# Changing a nanobody against a DUF2591 domain-containing protein

Target, a DUF2591 domain-containing protein from Burkholderiales: MNVADLEGPLLDYWVARAAQLPKPRVDDGFCWIEEPACDGDPAGALEAAFAPSTDWTHGGPFIERALICIGYSDAHAWGAGPTGEAPQFRAYGATPLVAAMRFYVANRFGSEVPDEDQPAAD

Starting nanobody, numbered sequentially rather than by an antibody scheme: EVQLVESGGGLVQPGRSLTLSCAASGFTSSLDNVGWYRQAPGKQRELVAAIVFLFTSYADSVKGRFTISRDNAKNSIYLQMNSLRPEDTALYYCAIKVTPPGSYDLDDYTIYWGQGTQVTVSS

Here is the predicted structure of the unmutated complex.
């Protein structure tokens, strides 16, 4: 699957994979990651919704850490790419977060990723 | 080589505060799956506080008294310990869980441990 086609929870899933977050999965229209668990929890493993492509609270940290350059490239899309003297957008999206998260994924895995729910083992 | 060095432990009176620090070196990923553990003499090691991404969790015995935090710019993890009690006496360890770069196996964790820093709370 092309990284340029990732959107929504599937894009969020691959961001979690790139960030090495625990046990990401897509279900019920969300990407979930495993919450930290401590003693006293009566339920099984807990999960939190992870939405960096739509929630600035989640996506902002990745933009800041990875020094992602974002700009409006023309009338059709936001662009994202590495820092530098001239803009070299390597990913695009309808919003700044989508563009930035596609770049974050592509920077770690290249232009293609396995289809969703494929085995993670190399 | 990844190394974790804890500091900030010591002997304190009950009700006082300490801040533990854990400095990570040789670590190139963000500190997104980290925790503080403690082990009292004759007891098993227990998780005290943890961060996964933006989410935190605490053992019931420390809720409201301890706060975990991190500073990715300094590659450091902190444990603020307030209202210390004698039962908080333990050797405190930081830990970082890391999936190897380029691995798609989400159960393939390496856990890095510090050497521990002693906290003793006594009158």
């Amino acid at each position: 699957m092309n990284v340029a086609d990732l959107e929504g929870p599937l894009l969020d899933y691959w961001v979690a994979r790139a960030a090495q977050l625990p046990k990401p999965r897509v279900d019920d229209g969300f990407c979930w990651i495993e919450e930290p668990a401590c003693d006293g929890d009566p339920a099984g493993a807990l999960e939190a919704a992870f939405a960096p492509s739509t929630d600035w609270t989640h996506g902002g940290p990745f933009i800041e850490r990875a020094l992602i350059c974002i700009g409006y490239s023309d009338a059709h899309a936001w662009g994202a790419g590495p820092t530098g003297e001239a803009p070299q957008f390597r990913a695009y999206g309808a919003t700044p977060l989508v563009a930035a998260m596609r770049f974050y994924v592509a920077n770690r895995f290249g232009s293609e990723v396995p289809d969703e729910d494929q085995p993670a083992a190399d | 080589e990844v190394q974790l060095v804890e500091s900030g432990g010591g002997l304190v009176q009950p009700g006082r505060s300490l801040t533990l620090s854990c400095a990570a070196s040789g670590f190139t990923s963000s500190l997104d799956n980290v925790g503080w553990y403690r082990q009292a003499p004759g007891k098993q090691r227990e998780l005290v506080a943890a961060i996964v991404f933006l989410f935190t969790s605490y053992a019931d015995s420390v809720k409201g008294r301890f706060t975990i935090s991190r500073d990715n710019a300094k590659n450091s993890i902190y444990l603020q310990m307030n209202s210390l009690r004698p039962e908080d006496t333990a050797l405190y360890y930081c830990a970082i869980k890391v999936t190897p770069p380029g691995s798609y196996d989400l159960d393939d964790y390496t856990i890095y441990w510090g050497q521990g820093t002693q906290v003793t709370v006594s009158s």

All structures and shifts in binding described here are computed predictions, not measurements.

## Step 1: Ser57→Asp/Tyr58→Leu

In the binder's CDR2 loop, Ser57 rests against target Pro36, and Tyr58 grazes target Cys38. Changing both puts the variant far behind in the prediction. It cannot be placed reliably on the target. One possible cause is the cost of pressing a charged aspartate against a nonpolar proline ring.

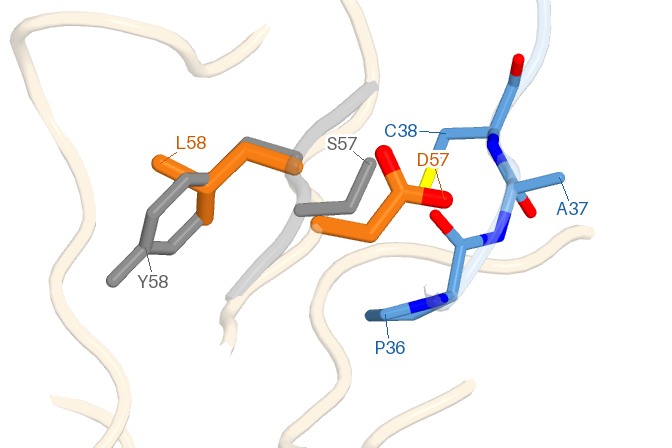
Ser57→Asp/Tyr58→Leu, with old side chains in gray, new ones in orange and target Pro36, Ala37 and Cys38 in blue. These views use one predicted model apiece and draw its polar contacts as dashes; only those that persist from model to model count as bonds in the text.

## Step 2: Thr99→Gly/Ser103→Lys

In CDR3, Thr99 leans on target Gln20 and hydrogen-bonds to it through the backbone, while Ser103 just reaches target Arg17. The pair of changes is predicted to strengthen binding, and this variant becomes the parent sequence, the base for further changes.

Gly99 bonds backbone to backbone with target Gln20. Lys103 lies across target Trp14, Phe109 and Pro114 and bonds to the target backbone at Phe109 and Glu112. The binder's Gly102 and Asp105 also gain backbone bonds to target Arg17. Glycine may let the loop settle closer, though either change could be responsible.

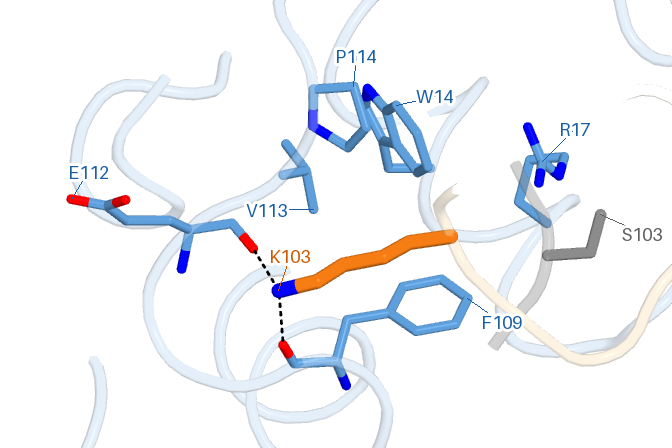
Ser103→Lys beside target Trp14, Arg17, Phe109, Glu112 and Pro114.

## Step 3: Pro101→Asp/Lys103→Ser

The binder's Pro101 makes a backbone hydrogen bond to target Arg108, and Lys103 covers the target's Trp14 patch. This variant is a poorer predicted binder than the parent sequence. Asp101 forms a salt bridge with target Arg108, but Ser103 trades the patch for a backbone bond to target Arg17, and binder Gly99 loses its backbone pairing. A new salt bridge apparently need not compensate for a less well seated loop.

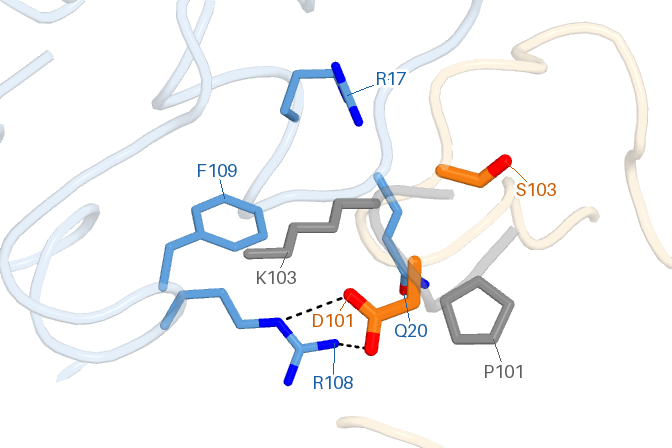
Pro101→Asp/Lys103→Ser with target Arg17, Gln20, Arg108 and Phe109.

## Step 4: Asn33→Phe/Tyr109→Asp

Asn33 in CDR1 and Tyr109 in CDR3 both touch target Pro22, and the tyrosine also meets target Lys23. The variant underperforms badly in silico, with no dependable binding arrangement. Added bulk at 33 or the loss of the ring at 109 could spoil the fit around that proline.

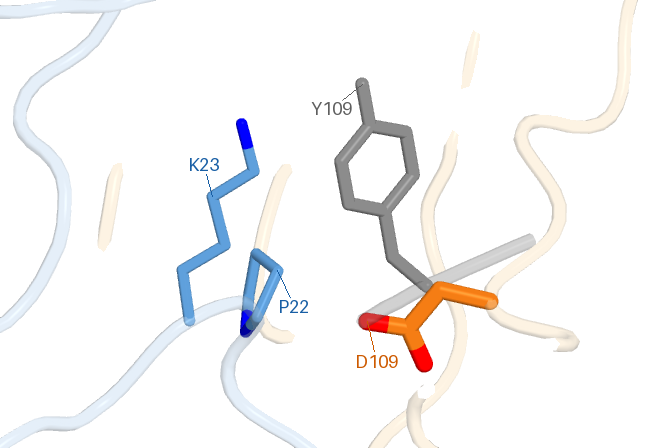
Tyr109→Asp next to target Pro22 and Lys23.

## Step 5: Phe53→Val/Gly99→Ala

The binder's Phe53 nestles among target Ile33, Phe50, His58 and Phe62, while Gly99 pairs with the backbone of target Gln20. These changes are predicted to weaken binding sharply, and the binder's position becomes uncertain. Valine is probably too short to fill the aromatic pocket, and even alanine's methyl group may disturb the close approach at 99.

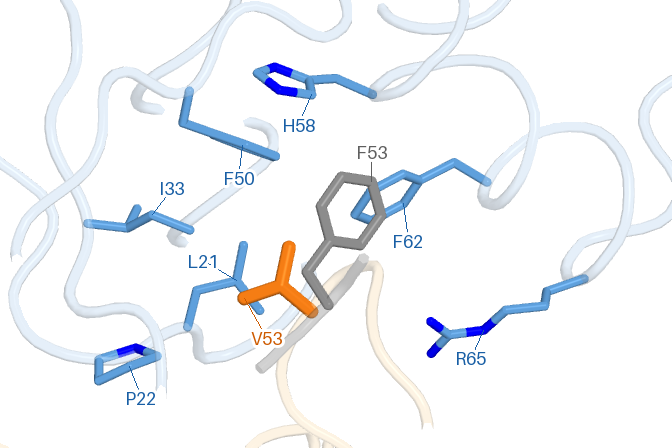
Phe53→Val among target Leu21, Ile33, Phe50, His58 and Phe62.

## Step 6: Ser30→Gln/Pro101→Arg

Ser30 in CDR1 touches and hydrogen-bonds to target Arg65, and Pro101 offers its backbone to target Arg108. The variant comes out ahead in the prediction and becomes the parent sequence.

Gln30 keeps the contact but drops the hydrogen bond, and Arg101 makes the same backbone bond as proline. These contacts do not explain the gain.

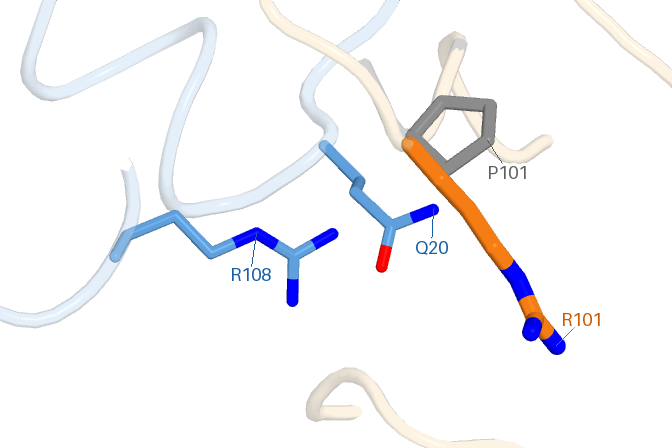
Pro101→Arg near target Gln20 and Arg108.

## Step 7: Gln30→Trp/Lys103→Asn

The binder's Gln30 lies along target Arg65, and Lys103 spans target Trp14, Phe109 and Pro114. The result is a much poorer predicted binder. Trp30 still meets the arginine, but Asn103 only skims target Arg17, to which binder Asp105 loses its backbone bond. Uncovering the hydrophobic patch is a plausible cost, although the tryptophan may contribute.

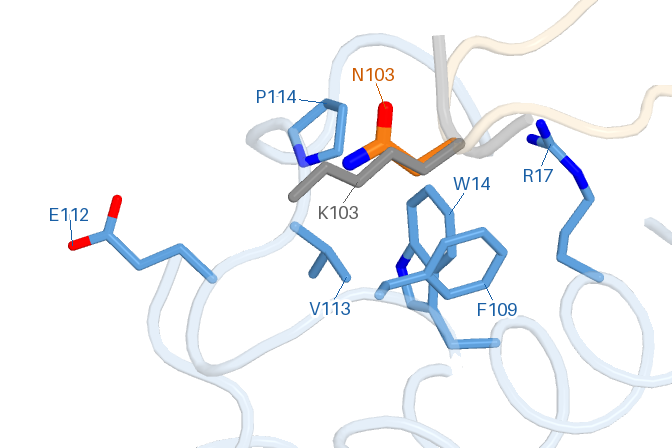
Lys103→Asn with target Trp14, Arg17, Phe109 and Pro114.

## Step 8: Asp32→Leu/Phe53→Asn

Asp32 in CDR1 touches target Leu21 and forms a salt bridge with target Arg65, while Phe53 occupies the target's aromatic pocket. Predicted binding weakens greatly, and no trustworthy placement emerges. Leucine cannot form a salt bridge, and asparagine is small and polar for that pocket, so both changes are suspect.

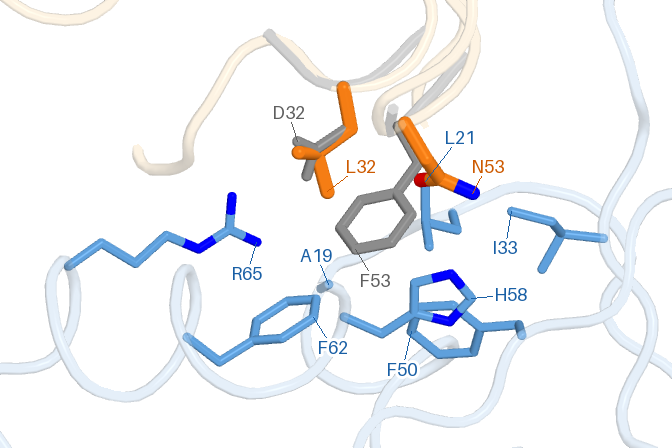
Asp32→Leu/Phe53→Asn with target Leu21, Phe50, His58, Phe62 and Arg65.

## Step 9: Arg101→Trp/Asp107→Tyr

Within CDR3, Arg101 bonds through its backbone to target Arg108, and Asp107 sits against target Lys23, hydrogen-bonding to its backbone. The variant falls far behind in the prediction, without a well-defined complex. Two large rings may be hard for this loop to accommodate, and tyrosine is unlikely to reproduce the short aspartate's bond.

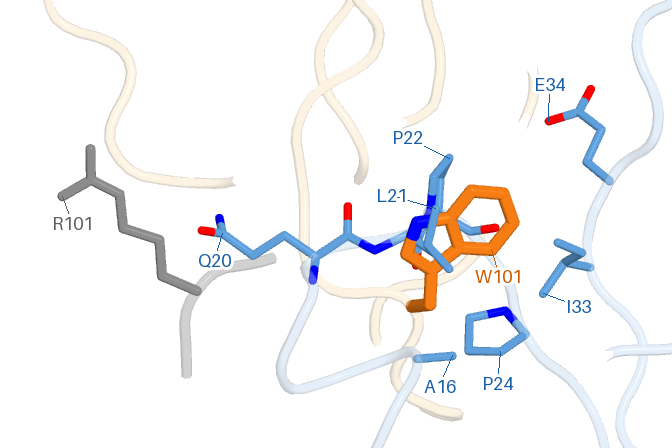
Arg101→Trp with target Gln20, Leu21, Pro22 and Pro24.

## Step 10: Val52→Asp/Arg101→Pro

Val52 in CDR2 presses on target Pro36, and Arg101 has its backbone link to target Arg108. In silico, the combination underperforms by a wide margin and has no reliable placement. Earlier parent sequences tolerate Pro101, so suspicion falls mainly on Asp52, which brings charge to a nonpolar contact.

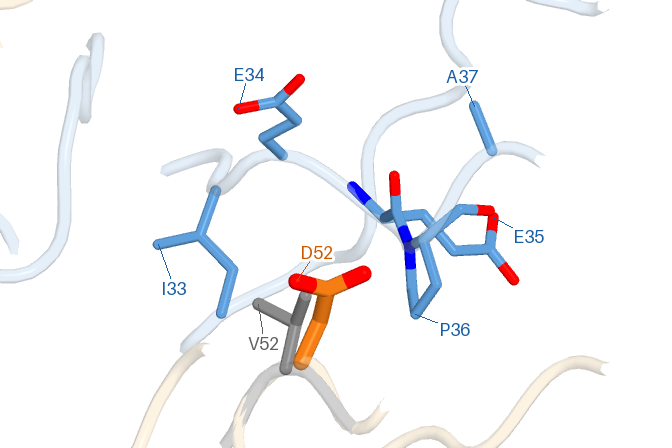
Val52→Asp beside the target stretch from Ile33 to Ala37.

## Step 11: Gly99→Asn/Arg101→Gly

The binder's Gly99 and Arg101 make backbone bonds to target Gln20 and Arg108, respectively. Replacing them is predicted to weaken binding substantially. The binder shifts, and Asn99 still contacts target Gln20 but lacks the backbone-to-backbone bond. Gly101 finds no lasting partner. As with threonine and alanine, a side chain at 99 may hinder close seating, while glycine at 101 may loosen the loop.

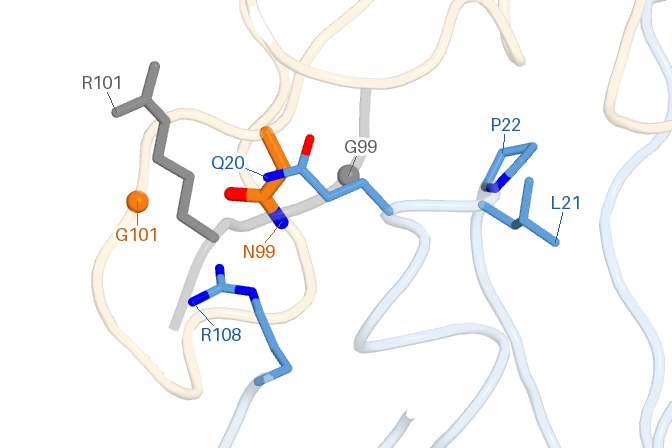
Gly99→Asn/Arg101→Gly with target Gln20, Leu21, Pro22 and Arg108.

## Step 12: Ser57→Asp/Pro100→Ser

The binder's Ser57 contacts target Pro36, and Pro100 in CDR3 brushes target Arg17 and Gln20. This is a far poorer predicted binder, with an unresolved position on the target. Asp57 is shared with step 1, which suggests that its charge is unwelcome, although neither step tests it alone.

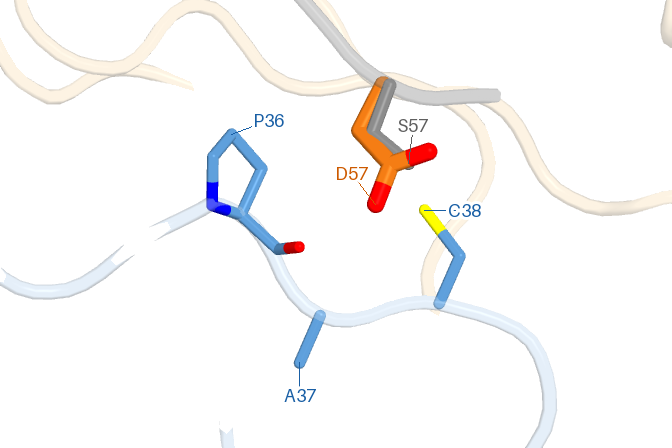
Ser57→Asp near target Pro36, Ala37 and Cys38.

## Step 13: Thr56→Tyr/Gly102→Trp

Thr56 in CDR2 lightly touches target Pro36, and Gly102 in CDR3 makes a backbone bond to target Arg17. The variant lands well behind the parent sequence in the prediction and cannot be positioned with confidence. Glycine permits turns that other residues resist, so tryptophan may distort the loop. The tyrosine could also crowd CDR2.

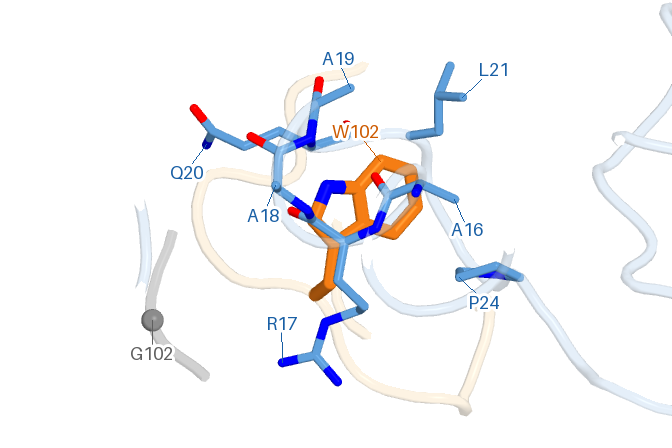
Gly102→Trp with target Arg17, Gln20 and their neighbors.

## Step 14: Tyr58→Arg/Pro100→Asp

Both binder residues make only glancing contacts, Tyr58 with target Cys38 and Pro100 with target Arg17 and Gln20. The pair underperforms heavily in silico. Arg58 remains peripheral and Asp100 gains a backbone bond to target Gln20, but binder Val98 loses its contact there. Proline may matter more for shaping the loop than for touching the target.

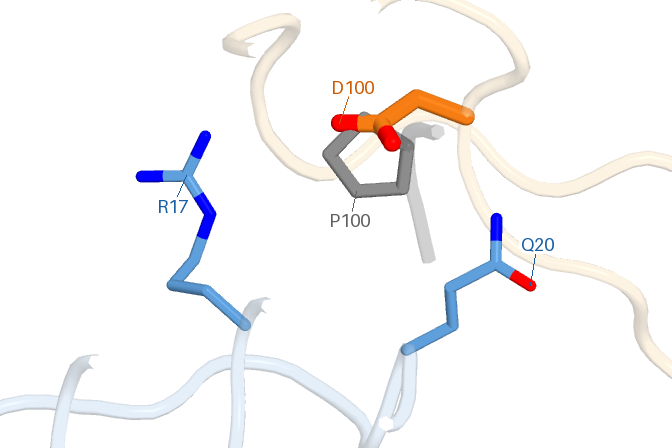
Pro100→Asp beside target Arg17 and Gln20.

## Step 15: Gly102→Asn/Lys103→Asp

The binder's Gly102 bonds to target Arg17, and Lys103 rests on the patch around target Trp14. The variant comes out behind in the prediction. Neither new residue holds a steady contact with the target. Asparagine may alter the turn, and aspartate's short, charged side chain seems ill suited to a hydrophobic surface.

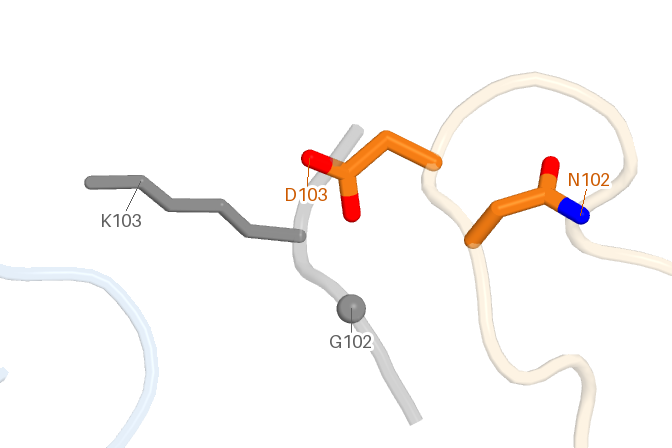
Gly102→Asn/Lys103→Asp, with no target residue near enough to be drawn.

## Step 16: Ala50→Phe/Gly102→Asp

Ala50 in CDR2 sits against target Pro36, while Gly102 supplies a backbone bond to target Arg17. The changes are predicted to weaken binding markedly. Asp102 keeps that bond, but the binder shifts: its new Phe50 meets target Glu35 and Leu46, and its Val52 leaves target Pro36. The ring may be too large for alanine's space, though the lost glycine could also matter.

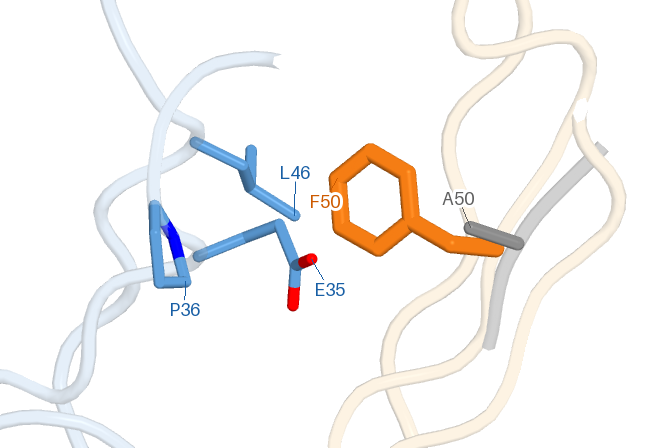
Ala50→Phe with target Glu35, Pro36 and Leu46.

## Step 17: Ser29→Phe/Arg101→Asn

Ser29 in CDR1 scarcely reaches target Gln20, and Arg101 bonds through its backbone to target Arg108. The variant proves a much poorer predicted binder, with no credible bound arrangement. Crowding at 29 or an altered CDR3 shape is possible, but the contacts offer no clear explanation.

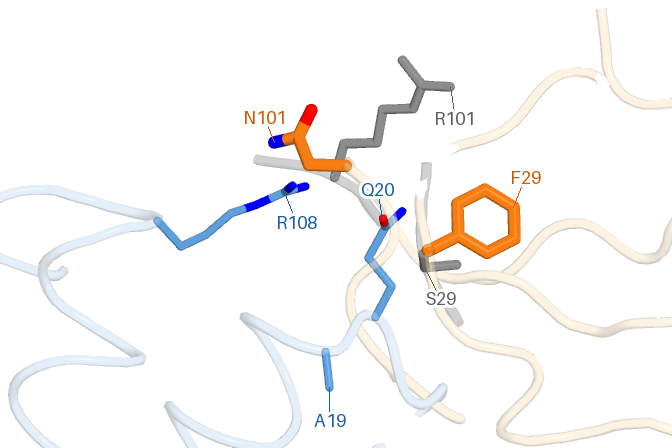
Ser29→Phe/Arg101→Asn with target Ala19, Gln20 and Arg108.

## Step 18: Lys103→Ser/Ile111→Asp

In CDR3, Lys103 covers target Trp14, Phe109 and Pro114 and bonds to the nearby backbone, while Ile111 has no consistent target contact. The variant outperforms the parent sequence in silico, and both changes are kept.

Unlike in step 3, Ser103 now touches the same patch, while also making a backbone bond to target Arg17. Binder Tyr109 gains a bond to the backbone of target Lys23. Lysine is thus not essential, and how the loop presents position 103 may matter more than side-chain length. Asp111 might influence that indirectly, but its effect is not isolated.

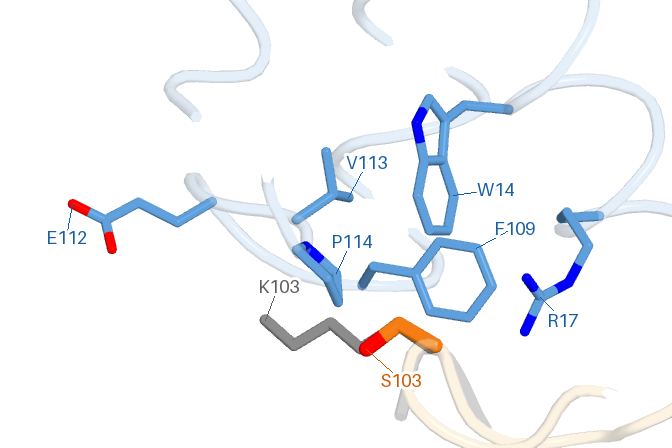
Lys103→Ser beside target Trp14, Arg17, Phe109 and Pro114.

## The resulting design: Ser30→Gln/Thr99→Gly/Pro101→Arg/Ile111→Asp

The best design combines steps 2, 6 and 18, with position 103 back at its original serine. It comes out far ahead of the starting nanobody in the prediction, and its interface is modelled with confidence.

Final sequence: EVQLVESGGGLVQPGRSLTLSCAASGFTSQLDNVGWYRQAPGKQRELVAAIVFLFTSYADSVKGRFTISRDNAKNSIYLQMNSLRPEDTALYYCAIKVGPRGSYDLDDYTDYWGQGTQVTVSS

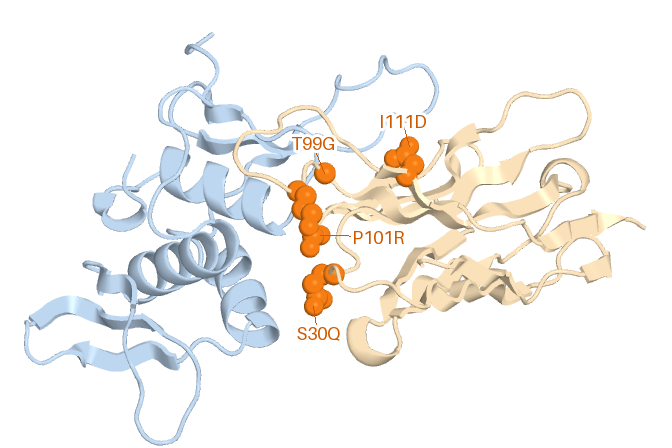
The whole final complex, with the target in pale blue, the binder in pale orange and side chains that differ from the start as orange spheres.

## What this target wants from a binder

The predictions favor a CDR3 that binds largely through its backbone, with Gly99 at target Gln20, Arg101 at target Arg108, and Gly102, Ser103 and Asp105 at target Arg17. Glycine at 99 and 102 and proline at 100 appear to support this shape. Arg101 is accepted despite facing another arginine. Lysine at 103, or serine in a suitable loop, can cover target Trp14, Phe109 and Pro114.

Elsewhere, they favor an aromatic residue at binder position 53 for the pocket formed by target Phe50, His58 and Phe62, and an acidic one at 32 for target Arg65. Compact, uncharged side chains at 50, 52 and 57 suit the surface around target Pro36, and binder Tyr109 supplies a hydrogen bond at target Lys23.

The predictions disfavor aspartate or added bulk near target Pro36, a smaller residue at binder position 53, and tryptophan at 101 or 102. Because every step pairs two changes, each of these single-position preferences remains an inference.